# Substitutions in a minibinder against a Hymenobacter DUF5615 protein

A glutamate sits on a helix of the target, a DUF5615 domain-containing protein from Hymenobacter, surrounded by charged and nonpolar side chains of an 82-residue minibinder. Nothing here is measured: structures and outcomes alike are predictions.

Target sequence: MMKALCDVHLSMRLVKFLAANGVEALHANSLPHKSESTDAELSAYADQHNCVVFTKDEDFRTSYLLRRVPRKLIHIRVTNGLRDNDLVALIGRHLAELKQLDSCESFYLEINAEQLTVIMAS

Starting binder: RRRRRMMMIRIIMRMMERLFNSAYKSGLNPTLPVRVKKEPNYIIITITVKRSRKRRNKKSEKKAMRTLKLMKAKLYRIALKV

Modelled complex:
């Protein structure tokens, strides 16, 4: 079963959607430092528990490129005007493929309604 | 490993189709540039749906469908080479 860890800037609407669709989903508020959890704390928890990190923060891309941390990362690129319902619909549209990506040991996916970027080891 | 790359490429291809189909259903004339950047330690694949403000007609619809077919072939070649 896919496990997800959603960073503080993602809504509980996404967490609830994932849970309703067969994903074991946590929000960063469930971690000891809650809304003050650092990117490093989030990544460490995710890699220890084999979670896919969902984030809006592009700083995770640099961490992935340099250190492959967190091992499984979905960066949702927000554009102006993206509402929570639009974000949930975007994830839902691709959910089957995201679950298949979870079978990989490591991946970085960056996605919005118009673009996707995948980074894989060569 | 080639098998791991093939699996990821198949997943990416299905996601590309969903992006294309979403734009097509919106009445737009999508193009689908696929860019590949090879680095010493990783490969970056970027797929973008570009939107045209030109009105859709039969000629542009045929071009959009050919674009999707060509980009699928490009992704398959990446999977086979790497």
């Amino acid at each position: 079963m896919m496990k997800a860890l959603c960073d503080v800037h993602l809504s509980m609407r996404l967490v609830k959607f994932l849970a309703a669709n067969g994903v074991e989903a946590l929000h960063a508020n469930s971690l000891p430092h809650k809304s003050e959890s650092t990117d490093a704390e989030l990544s460490a928890y995710a890699d220890q528990h084999n979670c896919v990190v969902f984030t809006k923060d592009e700083d995770f891309r640099t961490s992935y490129l340099l250190r492959r941390v967190p091992r499984k990362l979905i960066h949702i690129r927000v554009t102006n005007g993206l509402r929570d319902n639009d974000l949930v619909a975007l994830i839902g549209r691709h959910l089957a493929e995201l679950k298949q990506l979870d079978s990989c040991e490591s991946f970085y996916l960056e996605i919005n309604a118009e673009q996707l970027t995948v980074i894989m080891a060569s | 490993r080639r098998r791991r790359r093939m699996m990821m490429i198949r997943i990416i291809m299905r996601m590309m189709e969903r992006l294309f189909n979403s734009a097509y259903k919106s009445g737009l004339n999508p193009t689908l540039p696929v860019r590949v950047k090879k680095e010493p330690n990783y490969i970056i694949i970027t797929i973008t749906v570009k939107r045209s403000r030109k009105r859709r007609n039969k000629k542009s619809e045929k071009k959009a469908m050919r674009t999707l077919k060509l980009m699928k072939a490009k992704l398959y070649r990446i999977a086979l080479k790497v």

That glutamate, target E97, forms salt bridges with R14 and R18 on the binder's first helix. The binder's third strand pairs with the target strand spanning Q115 to A121. Each step modifies the template, the best design so far.

## Step 1: M7Q + Y42W

Problem: What do a helix glutamine and a strand tryptophan change?

Solution: Predicted binding is about the same, so the template stays. Q7 hydrogen-bonds to target S103, which M7 only grazed. Y42 lies against target L65 and I119; the larger tryptophan also reaches Y64, R68, M120 and A121, without net benefit.

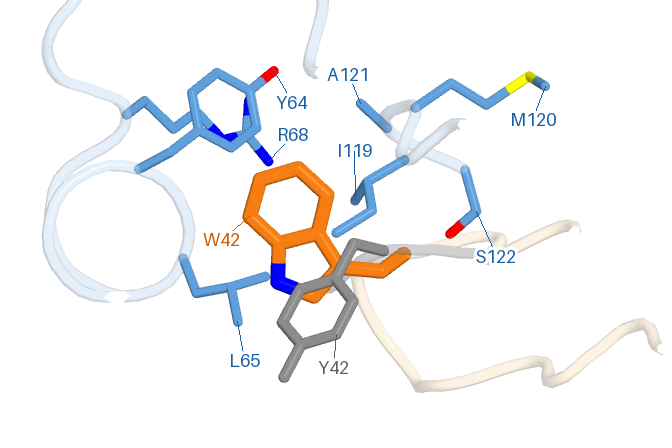
Y42W near target L65, R68 and I119, with the old side chain gray, the new orange and target residues blue. Dashes in these pictures mark polar contacts in a single prediction; the text counts only contacts that most of the models share.

## Step 2: N41F + Y42D

Problem: How does an aromatic loop residue fare beside an acidic strand residue?

Solution: Computed binding holds level, and neither is kept. F41 preserves the backbone bond to target S122. D42 trades packing against target L65 for a salt bridge with R68, possibly an even exchange here.

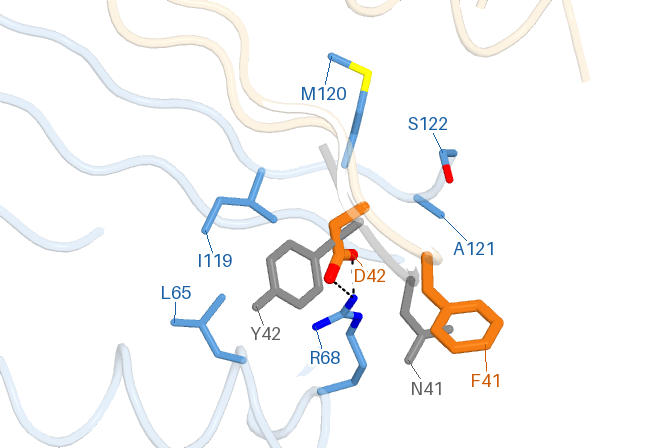
N41F + Y42D near target L65, R68, I119 and S122.

## Step 3: R5N + V49Y

Problem: What follows from shortening a helix residue and enlarging a loop residue?

Solution: The modelled interaction gets weaker, and both are dropped. N5 rests on target M120, which R5 only brushed, while Y49 adds packing to its backbone bond with target E114. These contacts do not explain the loss.

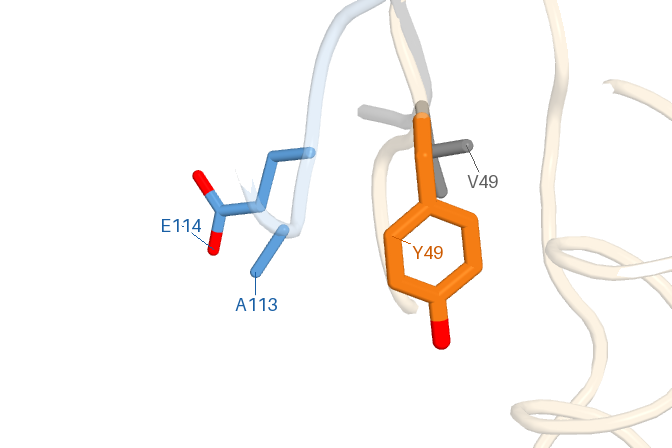
V49Y beside target A113 and E114.

## Step 4: R18L + Y42L

Problem: What does leucine do at these helix and strand positions?

Solution: Expected affinity is essentially unchanged, as is the template. L18 still touches target H94 but loses the E97 salt bridge, which appears dispensable here. L42 keeps target I119 and exchanges L65 for R68.

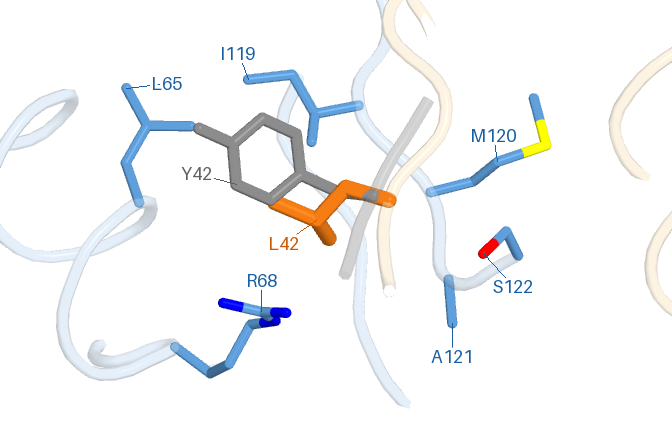
Y42L near target L65, R68 and I119.

## Step 5: R4L + N41E

Problem: What happens when the helix loses a positive charge and the loop gains a negative one?

Solution: The pair is computed to be neutral and is set aside. L4 meets target C104, whereas R4 had no stable partner. E41 retains the bond to target S122, which uses only backbone atoms.

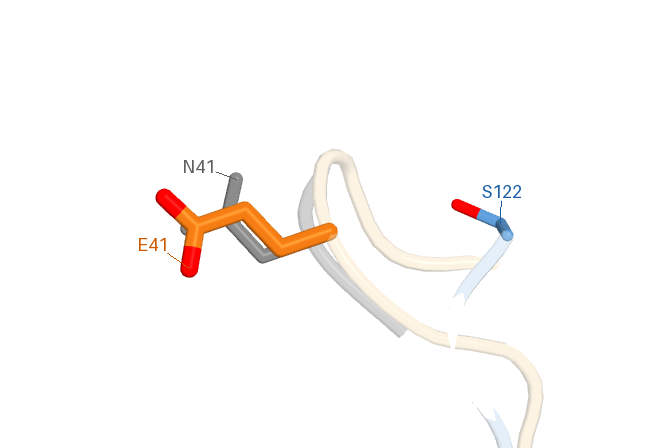
N41E beside target S122.

## Step 6: R18L + Y42I

Problem: What if L18 comes with a β-branched strand residue?

Solution: Predicted binding stays similar, and the template stands. L18 again gives up target E97. I42 holds target I119 without L65, suggesting that this template does not need the aromatic ring.

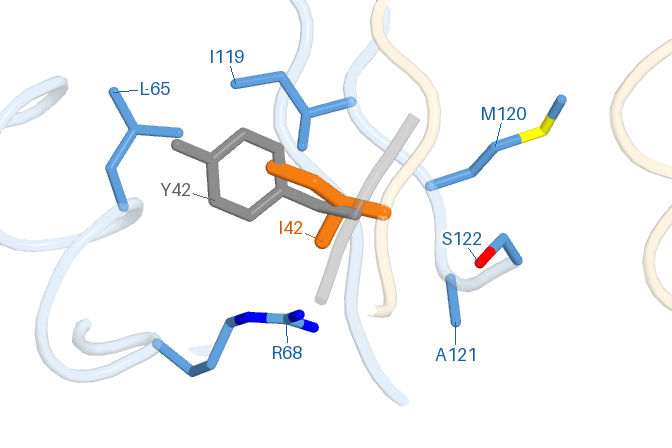
Y42I near target L65, R68 and I119.

## Step 7: R5K + N41G

Problem: What do a helix lysine and a loop glycine contribute?

Solution: The modelled interaction is about as strong as before, so neither is adopted. Unlike R5, K5 settles against target M120 and hydrogen-bonds to the A121 backbone. G41 keeps its backbone bond to target S122, although binder P40 and I43 lose their contacts there.

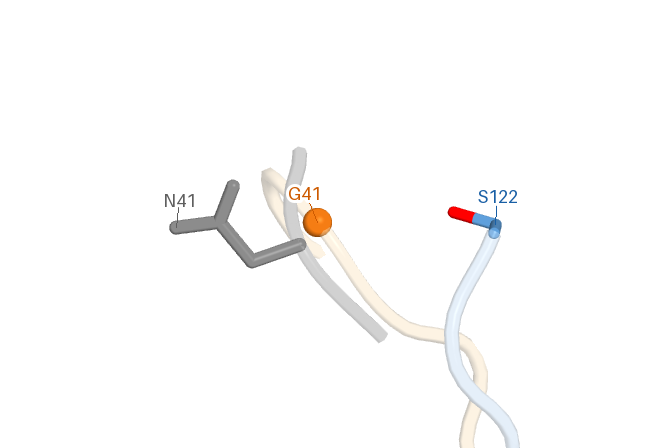
N41G beside target S122.

## Step 8: R5N + M15N

Problem: How does the helix respond to two asparagines?

Solution: Predicted binding is far weaker, and the pair is discarded. M15 lay against target H94, E97 and L109, and R5 skimmed M120; the variant cannot be placed reliably. A short polar amide probably cannot replace methionine's nonpolar packing, though R5N may share responsibility.

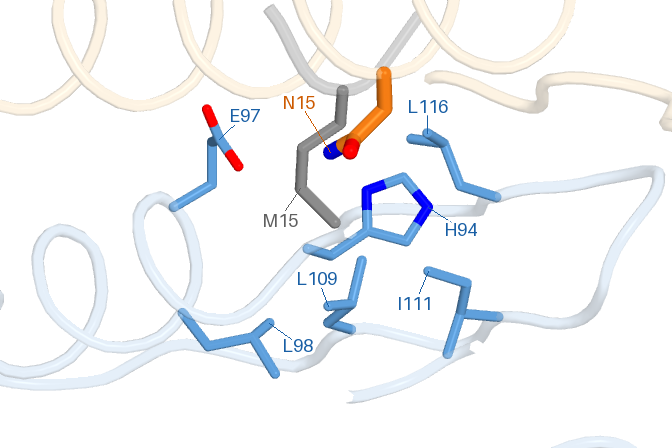
M15N, with the variant laid onto the template's pose, near target H94, E97 and L109.

## Step 9: I43D + I45L

Problem: What comes of replacing two strand isoleucines?

Solution: Computed binding barely moves, leaving the template in place. Backbone bonds to target M120 and V118 persist. D43 loses packing on target S122, while L45 gains it on V118 and M120. Binder M8 leaves target C104 and M120, so gains and losses may cancel.

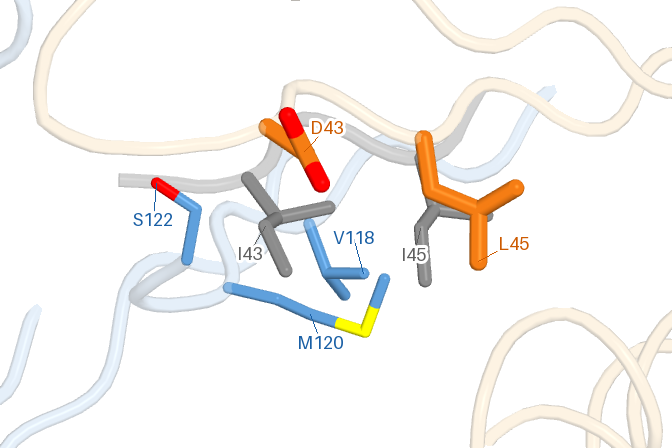
I43D + I45L near target V118, M120 and S122.

## Step 10: R18V + I45R

Problem: What if arginine leaves the helix and appears on the strand?

Solution: The pair is expected to reduce affinity and is not kept. V18 touches target R93 and H94 but cannot bridge to E97. The strand pairing slips: R45 bonds to target M120 instead of V118, which binder I47 takes up. A long charged side chain may fit poorly on this nonpolar surface.

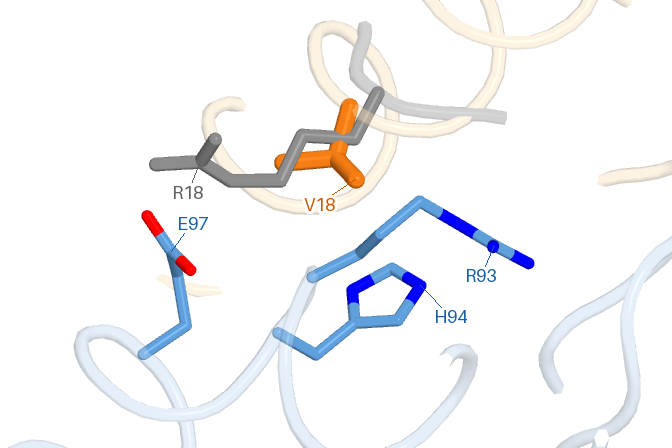
R18V near target R93, H94 and E97.

## Step 11: R5N + I11D

Problem: How do an amide and an acid fare on the helix?

Solution: Computed binding goes down sharply, so the template stays. I11 nestled against target E97, Q100 and L101; D11 merely grazes Q100, and binder R14 loses its salt bridge. Lost packing and repulsion from target E97 are plausible causes, although N5, now brushing target S122 instead of M120, may contribute.

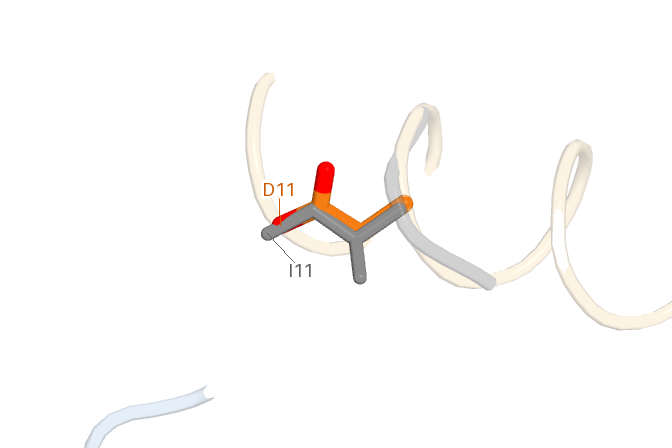
I11D, with the old binder laid onto the new pose and no target residue near enough to draw.

## Step 12: R14S + S22H

Problem: What results from a smaller residue at helix position 14 and a larger one at 22?

Solution: Predicted binding is stronger, and this becomes the template. S14 replaces the salt bridge to target E97 with a hydrogen bond. H22 leans on target R93, where S22 had no lasting contact, and binder I9 gains target M120. The longer footprint may help, but neither substitution is tested alone.

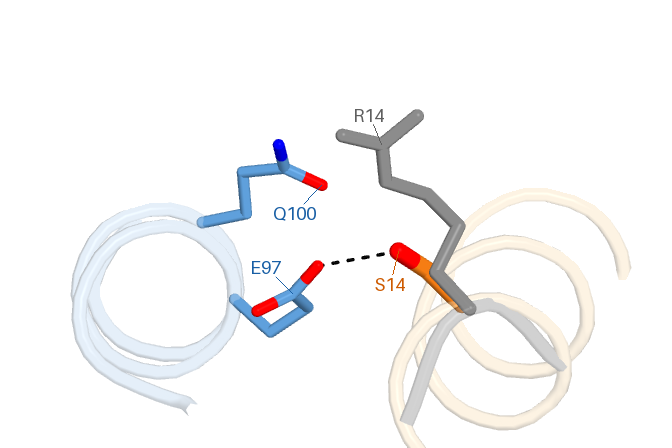
R14S near target E97 and Q100.

## Step 13: N41G + I45A

Problem: What does trimming both loop and strand do?

Solution: The modelled interaction gets stronger, and both substitutions join the template. G41 adds a backbone hydrogen bond to target S122, while A45 keeps its pairing with V118. Binder M8 shifts from target M120 to V118, and binder R5 and M15 gain target M120 and L116, respectively. Alanine may leave the helix room to settle, but glycine, despite the neutral result of step 7, could also matter.

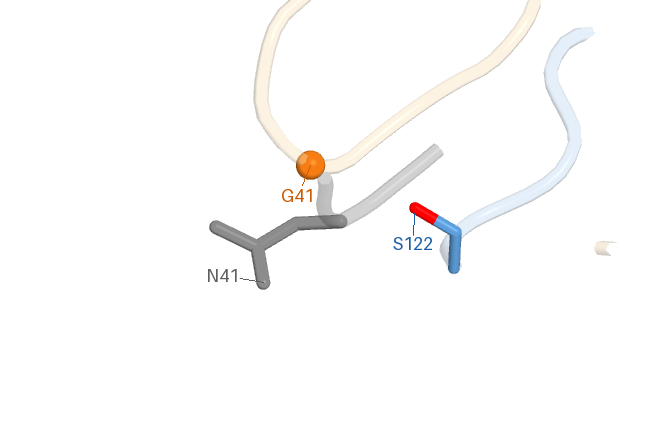
N41G next to target S122.

## Step 14: I43L + V49I

Problem: How do two conservative nonpolar substitutions compare with the template?

Solution: They are computed to be strongly unfavorable and are dropped. On the strand, L43 keeps the backbone bond to target M120 but loses its packing there, as does binder V82. In the loop, I49 meets target E114 just as valine did. Branching at position 43 may therefore matter, though it is not isolated.

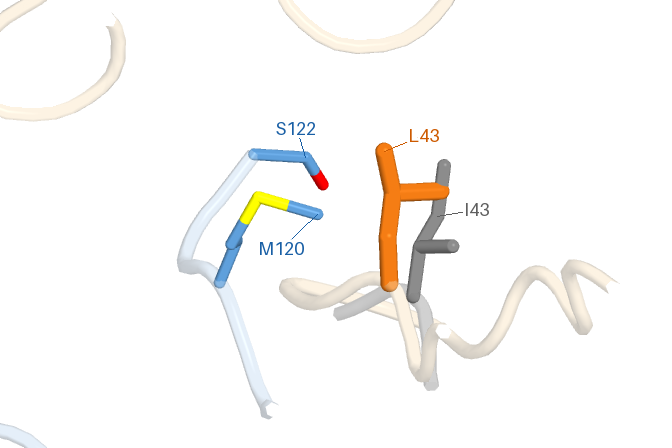
I43L near target M120 and S122.

## Step 15: R18K + Y42D

Problem: What do a helix lysine and a strand aspartate do together?

Solution: Predicted binding is much weaker, and neither is retained. K18 keeps the bridge to target E97 but trades H94 packing for a bond to the R93 backbone. D42 bridges to target R68, abandoning L65 and I119. Since Y42D was tolerated in step 2, any cost seems to depend on the template or accompanying substitution.

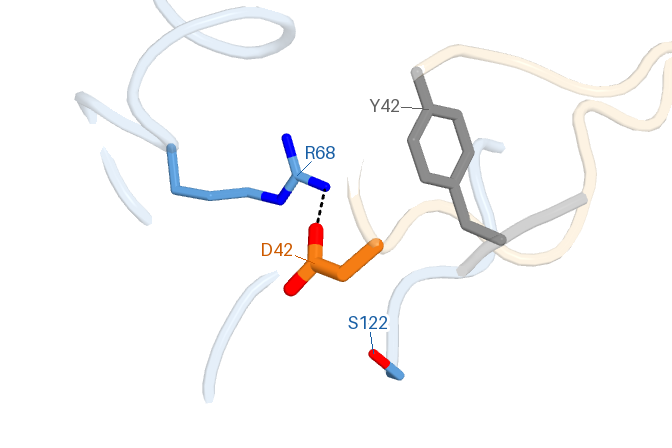
Y42D near target R68 and S122, with the old binder laid onto the new pose.

## Step 16: L19M + Y42D

Problem: What if that aspartate accompanies a helix methionine?

Solution: Computed binding again goes down steeply, and the template stands. M19 adds target Q115 to leucine's contacts with E114 and L116. D42 gains target R68 and keeps I119 but loses L65. Binder R4 also loses its salt bridge to target E105, suggesting a wider disturbance.

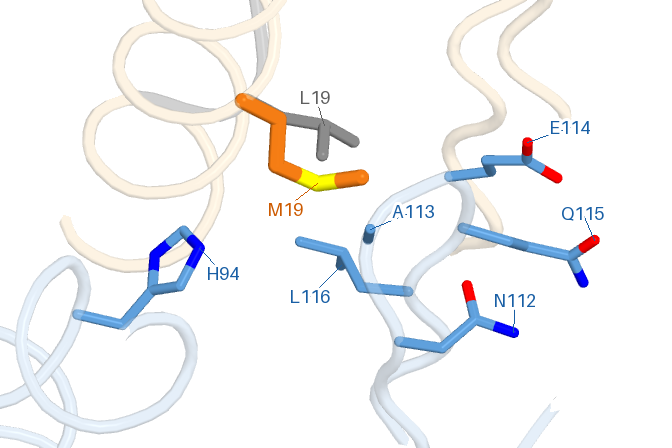
L19M near target E114, Q115 and L116.

## Step 17: I12L + R18K

Problem: What is the effect of two like-for-like helix substitutions?

Solution: They are expected to reduce affinity greatly and are discarded. L12 reaches target L116 as well as the original V118, and K18 again exchanges target H94 for R93. Binder R4 loses target E105, while binder R5 and V82 leave M120. Altered side-chain shapes may reseat the helix.

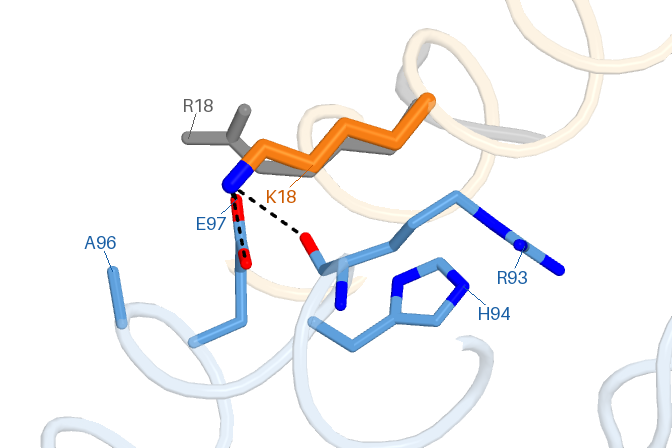
R18K near target R93, H94 and E97.

## Step 18: R4V + Y42E

Problem: How do a helix valine and a strand glutamate fare?

Solution: The modelled interaction gets far weaker, so both are dropped. V4 has no stable contact to replace arginine's bridge to target E105. E42 bridges to target R68 but gives up L65 and I119. The new charge pair apparently cannot offset these losses.

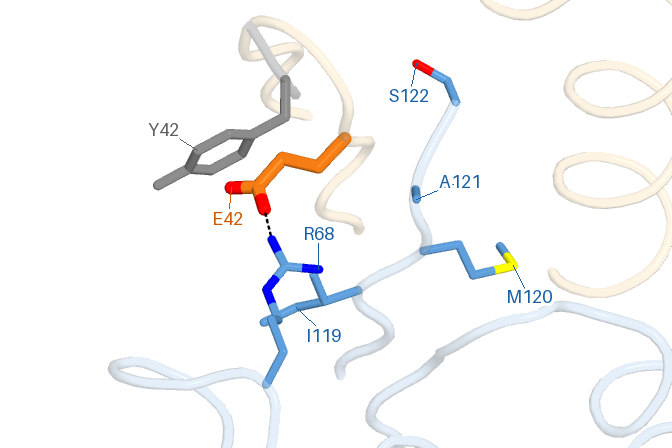
Y42E near target R68 and I119, with the old binder laid onto the new pose.

## Step 19: R18K + I44V

Problem: What happens when K18 accompanies a smaller strand residue?

Solution: The pair is computed to be unfavorable and is not adopted. V44, like isoleucine, only skims target R61 and T117 to I119. K18 again swaps target H94 for R93, and binder R5 and V82 lose target M120. Every pair containing R18K lowers predicted binding, which implicates lysine without isolating it.

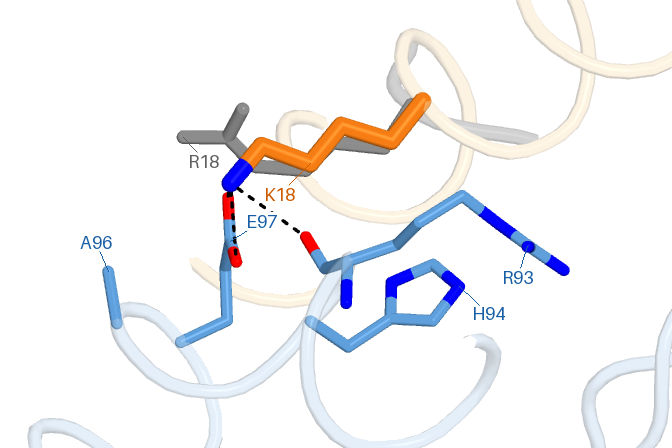
R18K beside target R93, H94, A96 and E97.

## The resulting design: R14S + S22H + N41G + I45A

The best design is the template from step 13, with stronger predicted binding than the start and a confidently modelled interface.

Final binder: RRRRRMMMIRIIMSMMERLFNHAYKSGLNPTLPVRVKKEPGYIIATITVKRSRKRRNKKSEKKAMRTLKLMKAKLYRIALKV

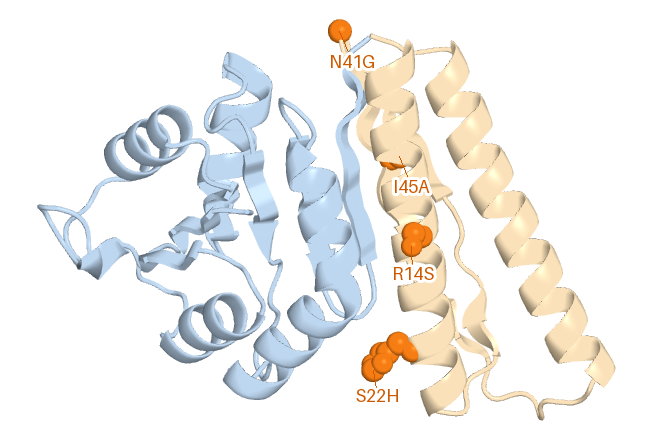
The final complex, with the target pale blue, the binder pale orange and side chains that differ from the start as orange spheres.

## What this target wants from a binder

The predictions favor a nonpolar helix face: I11 against target L101, I12 against V118, M15 against L109, and L19 against L116. Along its edge, they favor binder S14 and R18 engaging target E97, together with binder H22 on target R93.

They also favor backbone pairing from binder positions 41, 43, 45, 47 and 49 to target S122, M120, V118, L116 and E114, respectively. The preferred combination has small residues at 41 and 45, isoleucine at 43, and Y42 over target L65 and I119.

Because substitutions come in pairs, the cautions are inferences. The predictions argue against short polar residues at binder positions 11 and 15, asparagine at 5 and arginine at 45. On the final template they also disfavor lysine at 18 and acids at 42, and even conservative nonpolar swaps can carry a large predicted cost.